Sequence edits to a nanobody modelled against a DUF1284 domain-containing protein

The starting design is a 116-residue nanobody (VHH), modelled against a largely helical site on a DUF1284 domain-containing protein from Rhodobacterales. All structures and outcomes described here are computed predictions, and none has been tested experimentally.

Target: MTVRLRPHHVLCSLGFEGKGYDSAFIANMANIVFGQLMAPGGEKAQVHITLEADSFCAPCPHRIGLGCASQHDIARLDAAHAQALNLRAGDTLSWGECVERVRARITPDDLDDICVGCQWLPLGMCKTAVAGLLAQT

Starting design: EVQLQASGGGLVQAGGSLRLSCAASRSLSNFVGMGWYRQAPGKQRELVASIFSDGRTVYPDSVKGRFAISRDNAENTVYLQMNSLKPEDTAVYYCNTRLRSGQAFWGQGTQVTVSS

Predicted structure:
Amino acid sequence: MTVRLRPHHVLCSLGFEGKGYDSAFIANMANIVFGQLMAPGGEKAQVHITLEADSFCAPCPHRIGLGCASQHDIARLDAAHAQALNLRAGDTLSWGECVERVRARITPDDLDDICVGCQWLPLGMCKTAVAGLLAQT
Amino acid sequence: EVQLQASGGGLVQAGGSLRLSCAASRSLSNFVGMGWYRQAPGKQRELVASIFSDGRTVYPDSVKGRFAISRDNAENTVYLQMNSLKPEDTAVYYCNTRLRSGQAFWGQGTQVTVSS
């Protein structure tokens, strides 16, 4: 199973608590994150890094990030996340490796710089997820 | 460590109802989200219902209007009410939960078989 993820969706998957654009998007994200990536054996799932519409964007028939008014903000988030996690468009790596890069390279405080402009950052979900990941080591 | 015990599966005729239960060994107040998934032989596991810490629920179109997820914090239990069951709903049903720490836990499956 290969999941296509934009760079910023790696961290968003870790912080996913059911927030999203609408119920169809949230159901799709829950299926991928909870049902595939976080399921037994999910660490072996192959992740393909893309800067275009990815597996999370598939159920959104309009405004798949790349053609909406927030495209500049999304591109900035992707670039910051890609740099922080050493990801490049076209990379293929396991989900377990994606998680290890977050554990090895990211602190909760780093998110204030990496996630500038993210509407979900003030809710603290991603910071809590990163803190939890680091505590498991 | 969270342990999840799924129960309530069985054999039912098409059009019938079943209620699945997923009892957690810890308080549900620490859970970010809880869900039910199903897997038929040779198919990928798929979401059938999720409930989040703020009470919102989501369902795929294949079960929307027929299935309802709910939680009972006093009993540390999540329920899946399945109505108007169809043979296509035959699968092993799994519950899961995710803590705010990021850890995810899965219960053992319970078989649901819907006869025509």

Residues are numbered sequentially along each chain, not by an antibody scheme. The binder's CDR2 lies against the target's F16–K19 loop and the following helix, while CDR1 reaches target E17 and CDR3 meets target S13, L14, E17 and F34. The framework also takes part: binder L47 rests on target A27 and N31, binder Y37 on target F34 and G35, and binder W106 on target G35, A39 and P40. Each candidate is made from and compared with the best design so far, called the reference.

1. The edits are V58I and R100I. Binder V58, in CDR2, packs against target S23, I26 and A27, and binder R100, in CDR3, forms a salt bridge with target E17. After these edits, the binder is predicted to bind more loosely, and no reliable pose emerges. Crowding at position 58 or loss of the charge pair could be responsible.

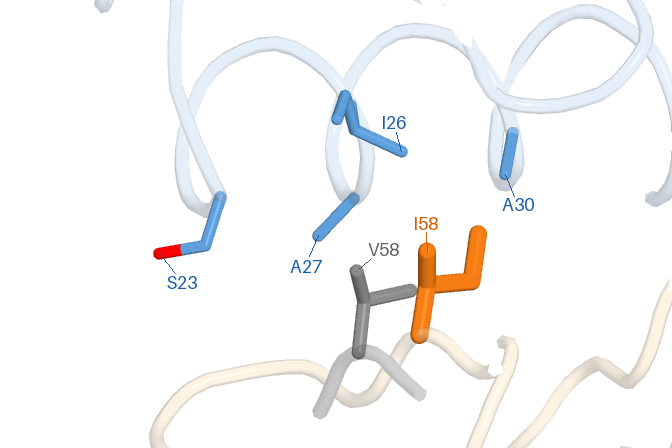
V58I beside target S23, I26, A27 and A30, with the old side chain gray, the new one orange and target residues blue. Only one of the repeated predictions is pictured each time, with dashes for its possible hydrogen bonds; only those that persist from model to model count as bonds in the text.

2. The edit is V32Y, in CDR1, where the valine rests against target E17. With V32Y, the predicted association with the target seems to deteriorate. The binder cannot be placed with confidence, but an aromatic ring may be too bulky for the space beside the target loop.

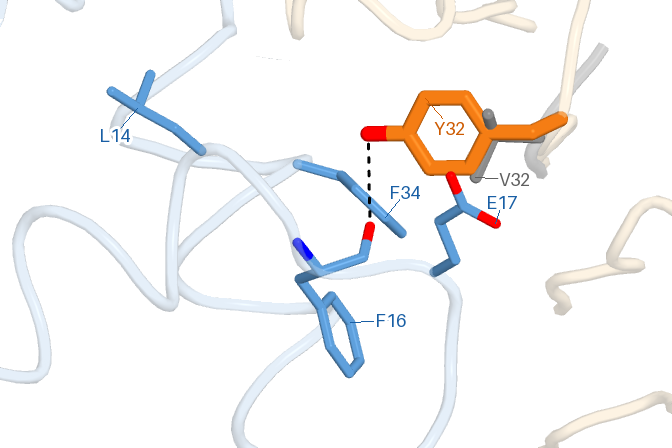
V32Y with target L14, F16, E17 and F34.

3. V58N alters the binder valine that lies on target S23, I26 and A27. Under this edit, the interface is predicted to become weaker, and the binding geometry is uncertain. Asparagine is close to valine in size, but its polar amide is probably a poor partner for the hydrocarbon side chains of target I26 and A27.

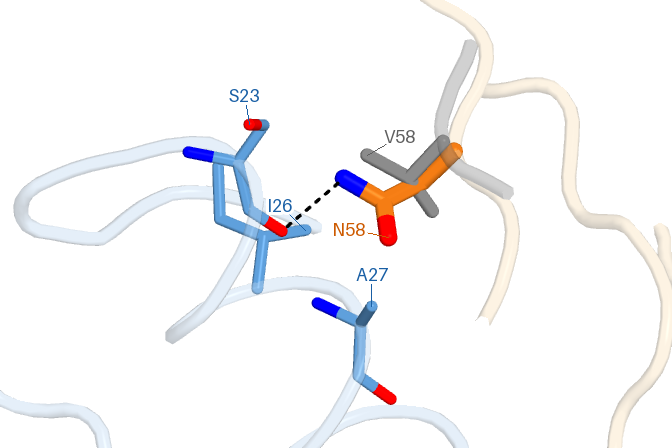
V58N with target S23, I26 and A27.

4. V58H changes the same helix contact and is paired with Y59D, at a CDR2 residue that only grazes target A27. The pair weakens predicted binding and yields no dependable pose. Histidine's polar ring may fit the helix poorly, although the new charge at position 59 could also contribute.

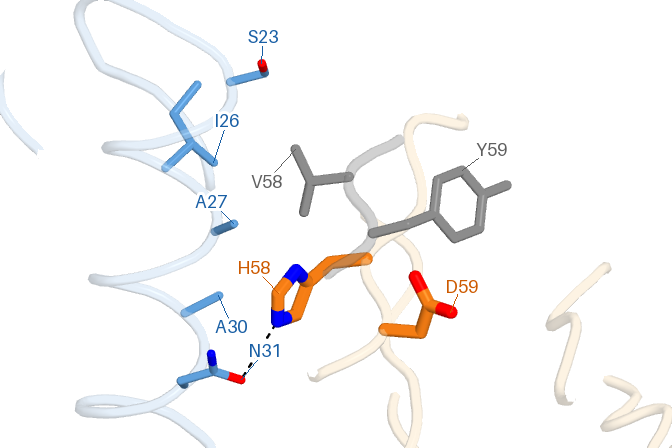
V58H and Y59D with target S23, I26, A27, A30 and N31.

5. The edits are F52L and R100T. Binder F52, in CDR2, sits among target F16, E17, G18, I26 and F34, and binder R100 pairs with target E17. After these edits, the binder is expected to bind less tightly, with its placement unresolved. Leucine offers less surface than phenylalanine and threonine cannot form a salt bridge, so either loss could matter.

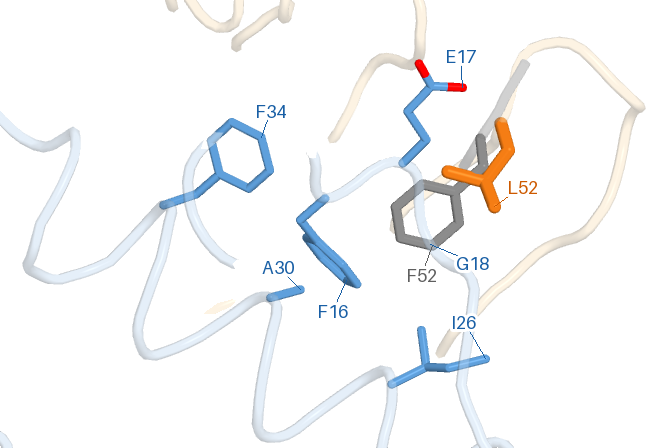
F52L with target F16, E17, G18, I26, A30 and F34.

6. V58Y puts an aromatic ring in place of the valine facing target S23, I26 and A27. With V58Y, the modelled association appears to worsen, and no trustworthy pose results. The binder may lie too close to the helix here to accommodate tyrosine.

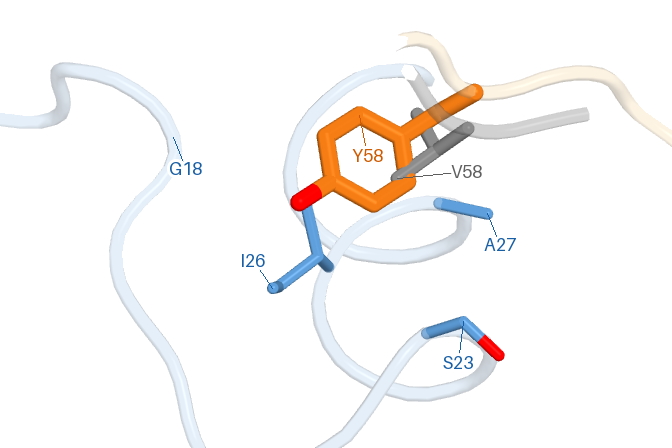
V58Y with target G18, S23, I26 and A27.

7. The edit is R56G, in CDR2. The arginine hydrogen-bonds to the backbone of target G18 but lies near the like charge of target K19. Under R56G, the interface is expected to be neither stronger nor weaker, and the reference stays. Glycine makes no lasting contact, and binder W106 loses its hydrogen bond to the backbone of target M38. Relief of charge repulsion may offset the lost bonds.

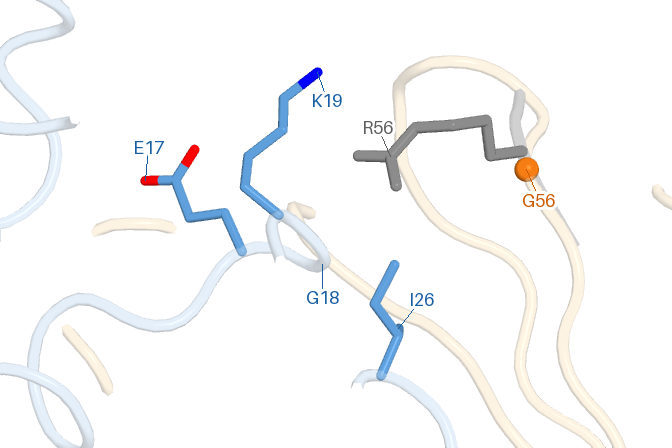
R56G with target E17, G18, K19 and I26.

8. F52L is combined with R100Y, changing the ring that meets the target's loop and F34 together with the partner of target E17. These edits greatly weaken predicted binding, and the complex has no well-defined arrangement. Reduced packing and loss of the salt bridge may compound each other, though this candidate alone cannot separate them.

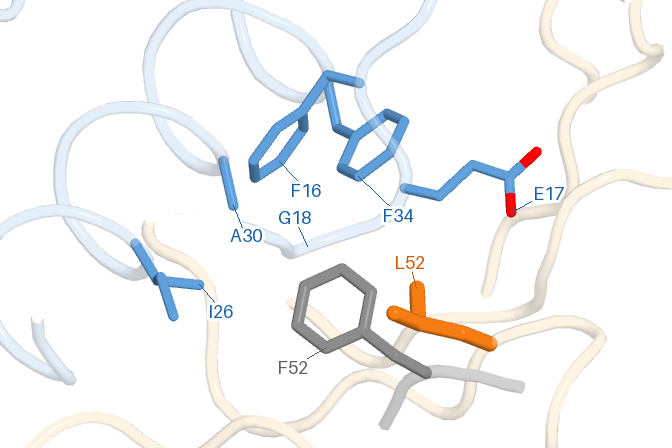
F52L with target F16, E17, G18, I26, A30 and F34.

9. The edit is S101R, at a CDR3 serine that brushes target A129, G132, L133 and Q136. After S101R, the binder is predicted to bind about as before, and the edit is not kept. The arginine makes only glancing contact with target Q136, suggesting an exposed position where extra length adds little.

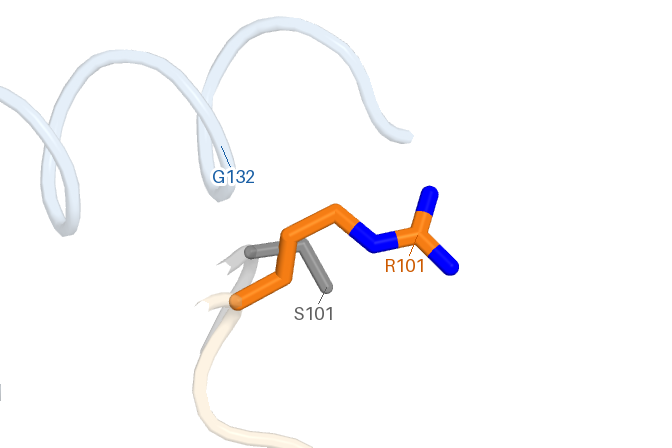
S101R with target G132.

10. The edits are V32I and D54F. Binder V32 touches target E17, and binder D54, in CDR2, forms a salt bridge with target K19. With both edits, the predicted association seems to hold, leaving the reference in place. The isoleucine still meets target E17, and the phenylalanine lies on target G18 and K19. Binder R56 moves away from the charge of target K19 and gains packing on target I26, while hydrogen bonds from binder R56 and Y37 to the target backbone disappear. New packing plausibly balances the lost polar contacts.

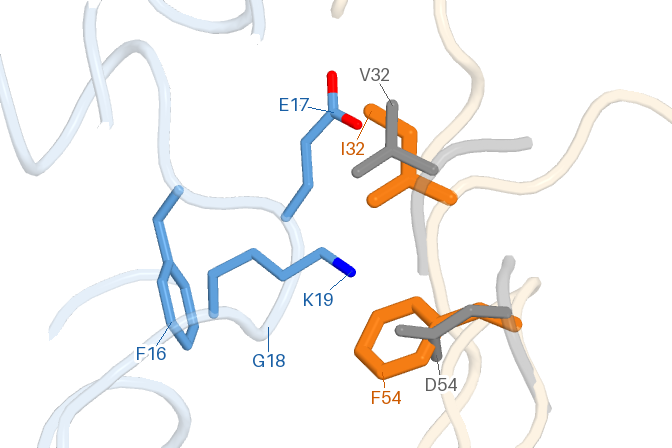
D54F and V32I with target F16, E17, G18 and K19.

11. V58M places a flexible, nonpolar chain where valine contacts target S23, I26 and A27. Under V58M, the computed interface becomes weaker, and the pose is in doubt. Nonpolar character alone thus seems insufficient. Taken together, the variants at this position suggest a need for valine's compact shape as well.

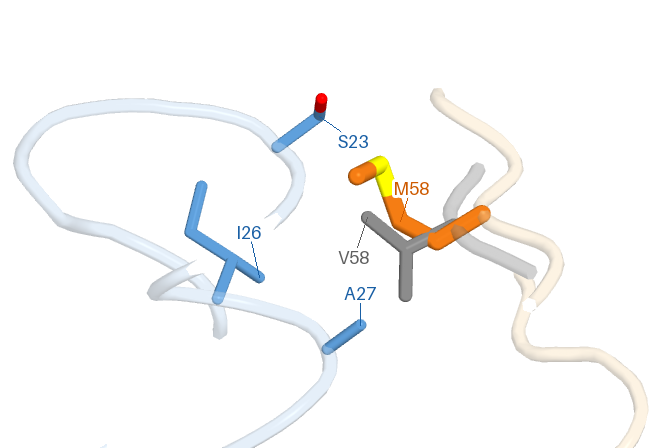
V58M with target S23, I26 and A27.

12. The edits are R56D and R98K. Binder R56 bonds to the backbone of target G18, near K19. Binder R98, in CDR3, hydrogen-bonds to the backbone of target S13 and L14 and packs on L14 and F34. The pair leaves predicted binding essentially unchanged and is not adopted. The aspartate finds no stable partner, while the lysine bonds to the backbone of target L14 and F16 and rests on F34 and M38. Lysine appears able to fill much of arginine's role.

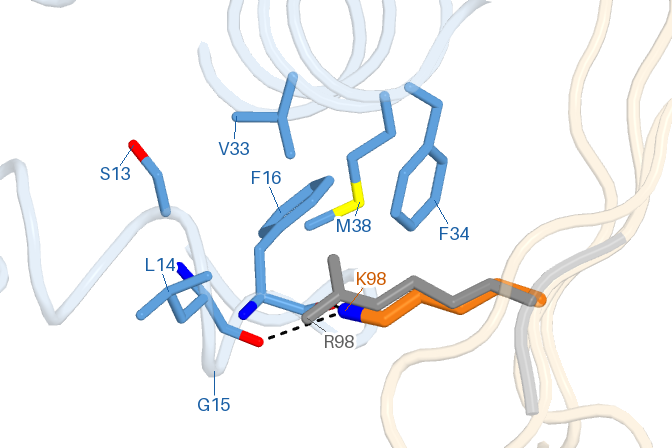
R98K with target S13, L14, G15, F16, V33, F34 and M38.

13. F52K replaces the binder ring lying among target F16, E17, G18, I26 and F34. After F52K, the binder is expected to bind far more loosely, and no credible pose is obtained. Although target E17 is close, lysine would probably bury its charge among nonpolar groups while giving up the ring's broad packing surface.

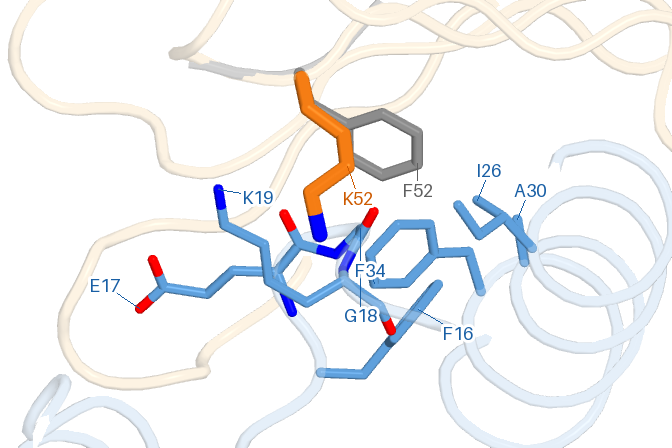
F52K, with the variant laid onto the earlier design's pose, beside target F16, E17, G18, K19, I26, A30 and F34.

14. R100Y alone replaces the binder arginine paired with target E17. With R100Y, the predicted association seems to decline, and the binder's position is uncertain. Every replacement tried here removes the positive charge, which points to the salt bridge as important. The drop is smaller than in candidate 8, implying that F52L carries a cost of its own there.

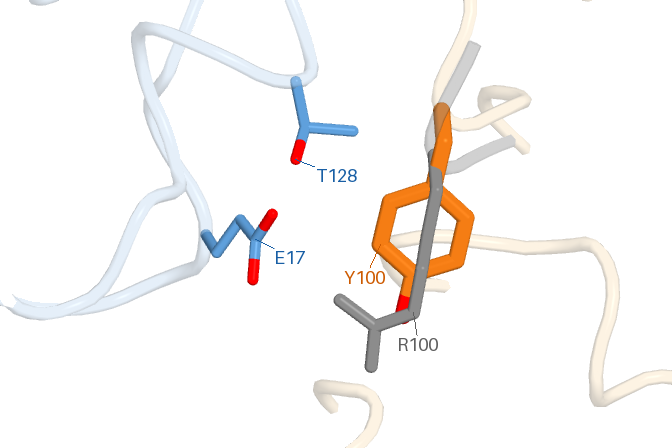
R100Y with target E17 and T128.

15. The edit is G102V, at a CDR3 glycine with no persistent target contact. Under G102V, the interface is predicted to become stronger, and this candidate becomes the reference. The valine packs against target L14 and L133, while binder R98 loses its hydrogen bond to the backbone of target S13. Covering these leucines with a nonpolar side chain probably outweighs that loss.

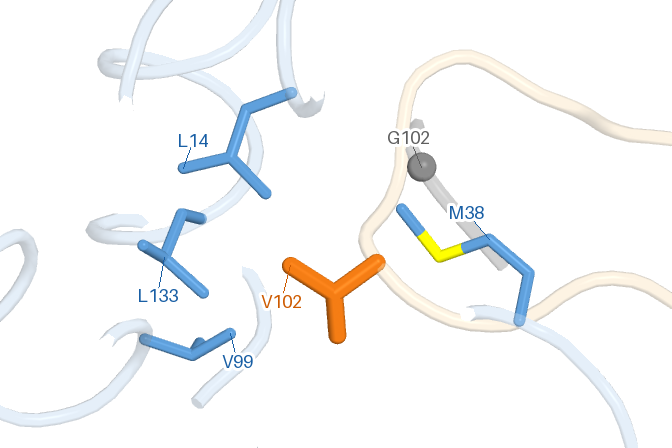
G102V, with the old binder laid onto the new pose, beside target L14, M38, V99 and L133.

16. R56M and S101D are added to the reference carrying G102V. Binder R56 still bonds to the backbone of target G18 near K19, and binder S101 has no consistent contact. Together the edits strengthen predicted binding, and both are carried forward. The methionine packs on target G18 and I26, and the backbone of binder D101 hydrogen-bonds to target Q136, although binder V102 leaves target L14. Removing arginine gives no net gain in candidates 7 and 12, so the new packing or the new bond may explain the improvement, but neither edit is tested alone.

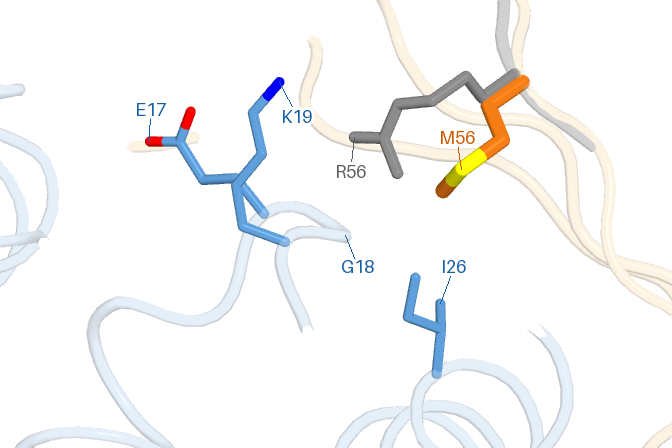
R56M with target E17, G18, K19 and I26.

17. The edit is R98I. In the current reference, binder R98 hydrogen-bonds to the backbone of target L14 and F16 and contacts F34. After R98I, the binder is predicted to bind more tightly, and the candidate becomes the reference. The isoleucine lies against target F34 and M38. The arginine's hydrogen bonds are gone, as is the bond from binder Y37 to the backbone of target A30. Since lysine reaches the same target side chains without a net gain in candidate 12, the benefit may come from covering them without burying a charge.

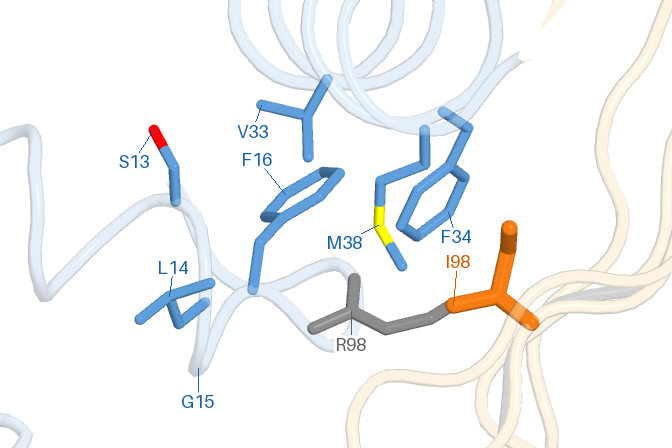
R98I with target S13, L14, G15, F16, V33, F34 and M38.

The best design overall is candidate 17, which carries R56M, R98I, S101D and G102V. Its predicted binding is far better than that of the starting design, although confidence in the modelled interface is only moderate.

Final design: EVQLQASGGGLVQAGGSLRLSCAASRSLSNFVGMGWYRQAPGKQRELVASIFSDGMTVYPDSVKGRFAISRDNAENTVYLQMNSLKPEDTAVYYCNTILRDVQAFWGQGTQVTVSS

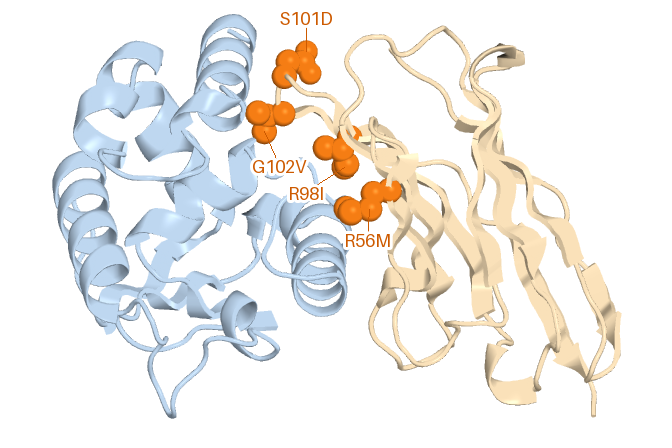
The whole final complex, with the target pale blue, the binder pale orange and side chains that differ from the start as orange spheres.

Against this target, the predictions favor close nonpolar packing supported by a well-placed charge. Binder position 52 suits phenylalanine, between the target's loop and its I26 and F34. Position 58 suits valine against the helix, and position 100 suits arginine opposite target E17. Isoleucine is favored at position 98, over target F34 and M38, and valine at position 102, which in the final model rests on target A129. Binder M56 and D101 are supported only as a pair. Binder D54 keeps its salt bridge to target K19, though phenylalanine is tolerated there alongside V32I. Framework residues Y37, R45, L47 and W106 complete the modelled interface but are not varied.

The predictions argue against larger or polar side chains at binder position 58, leucine or especially lysine at 52, tyrosine at 32, and loss of the positive charge at 100. They favor keeping that core intact while extending uncharged packing from CDR3, even at the expense of some hydrogen bonds to the target backbone.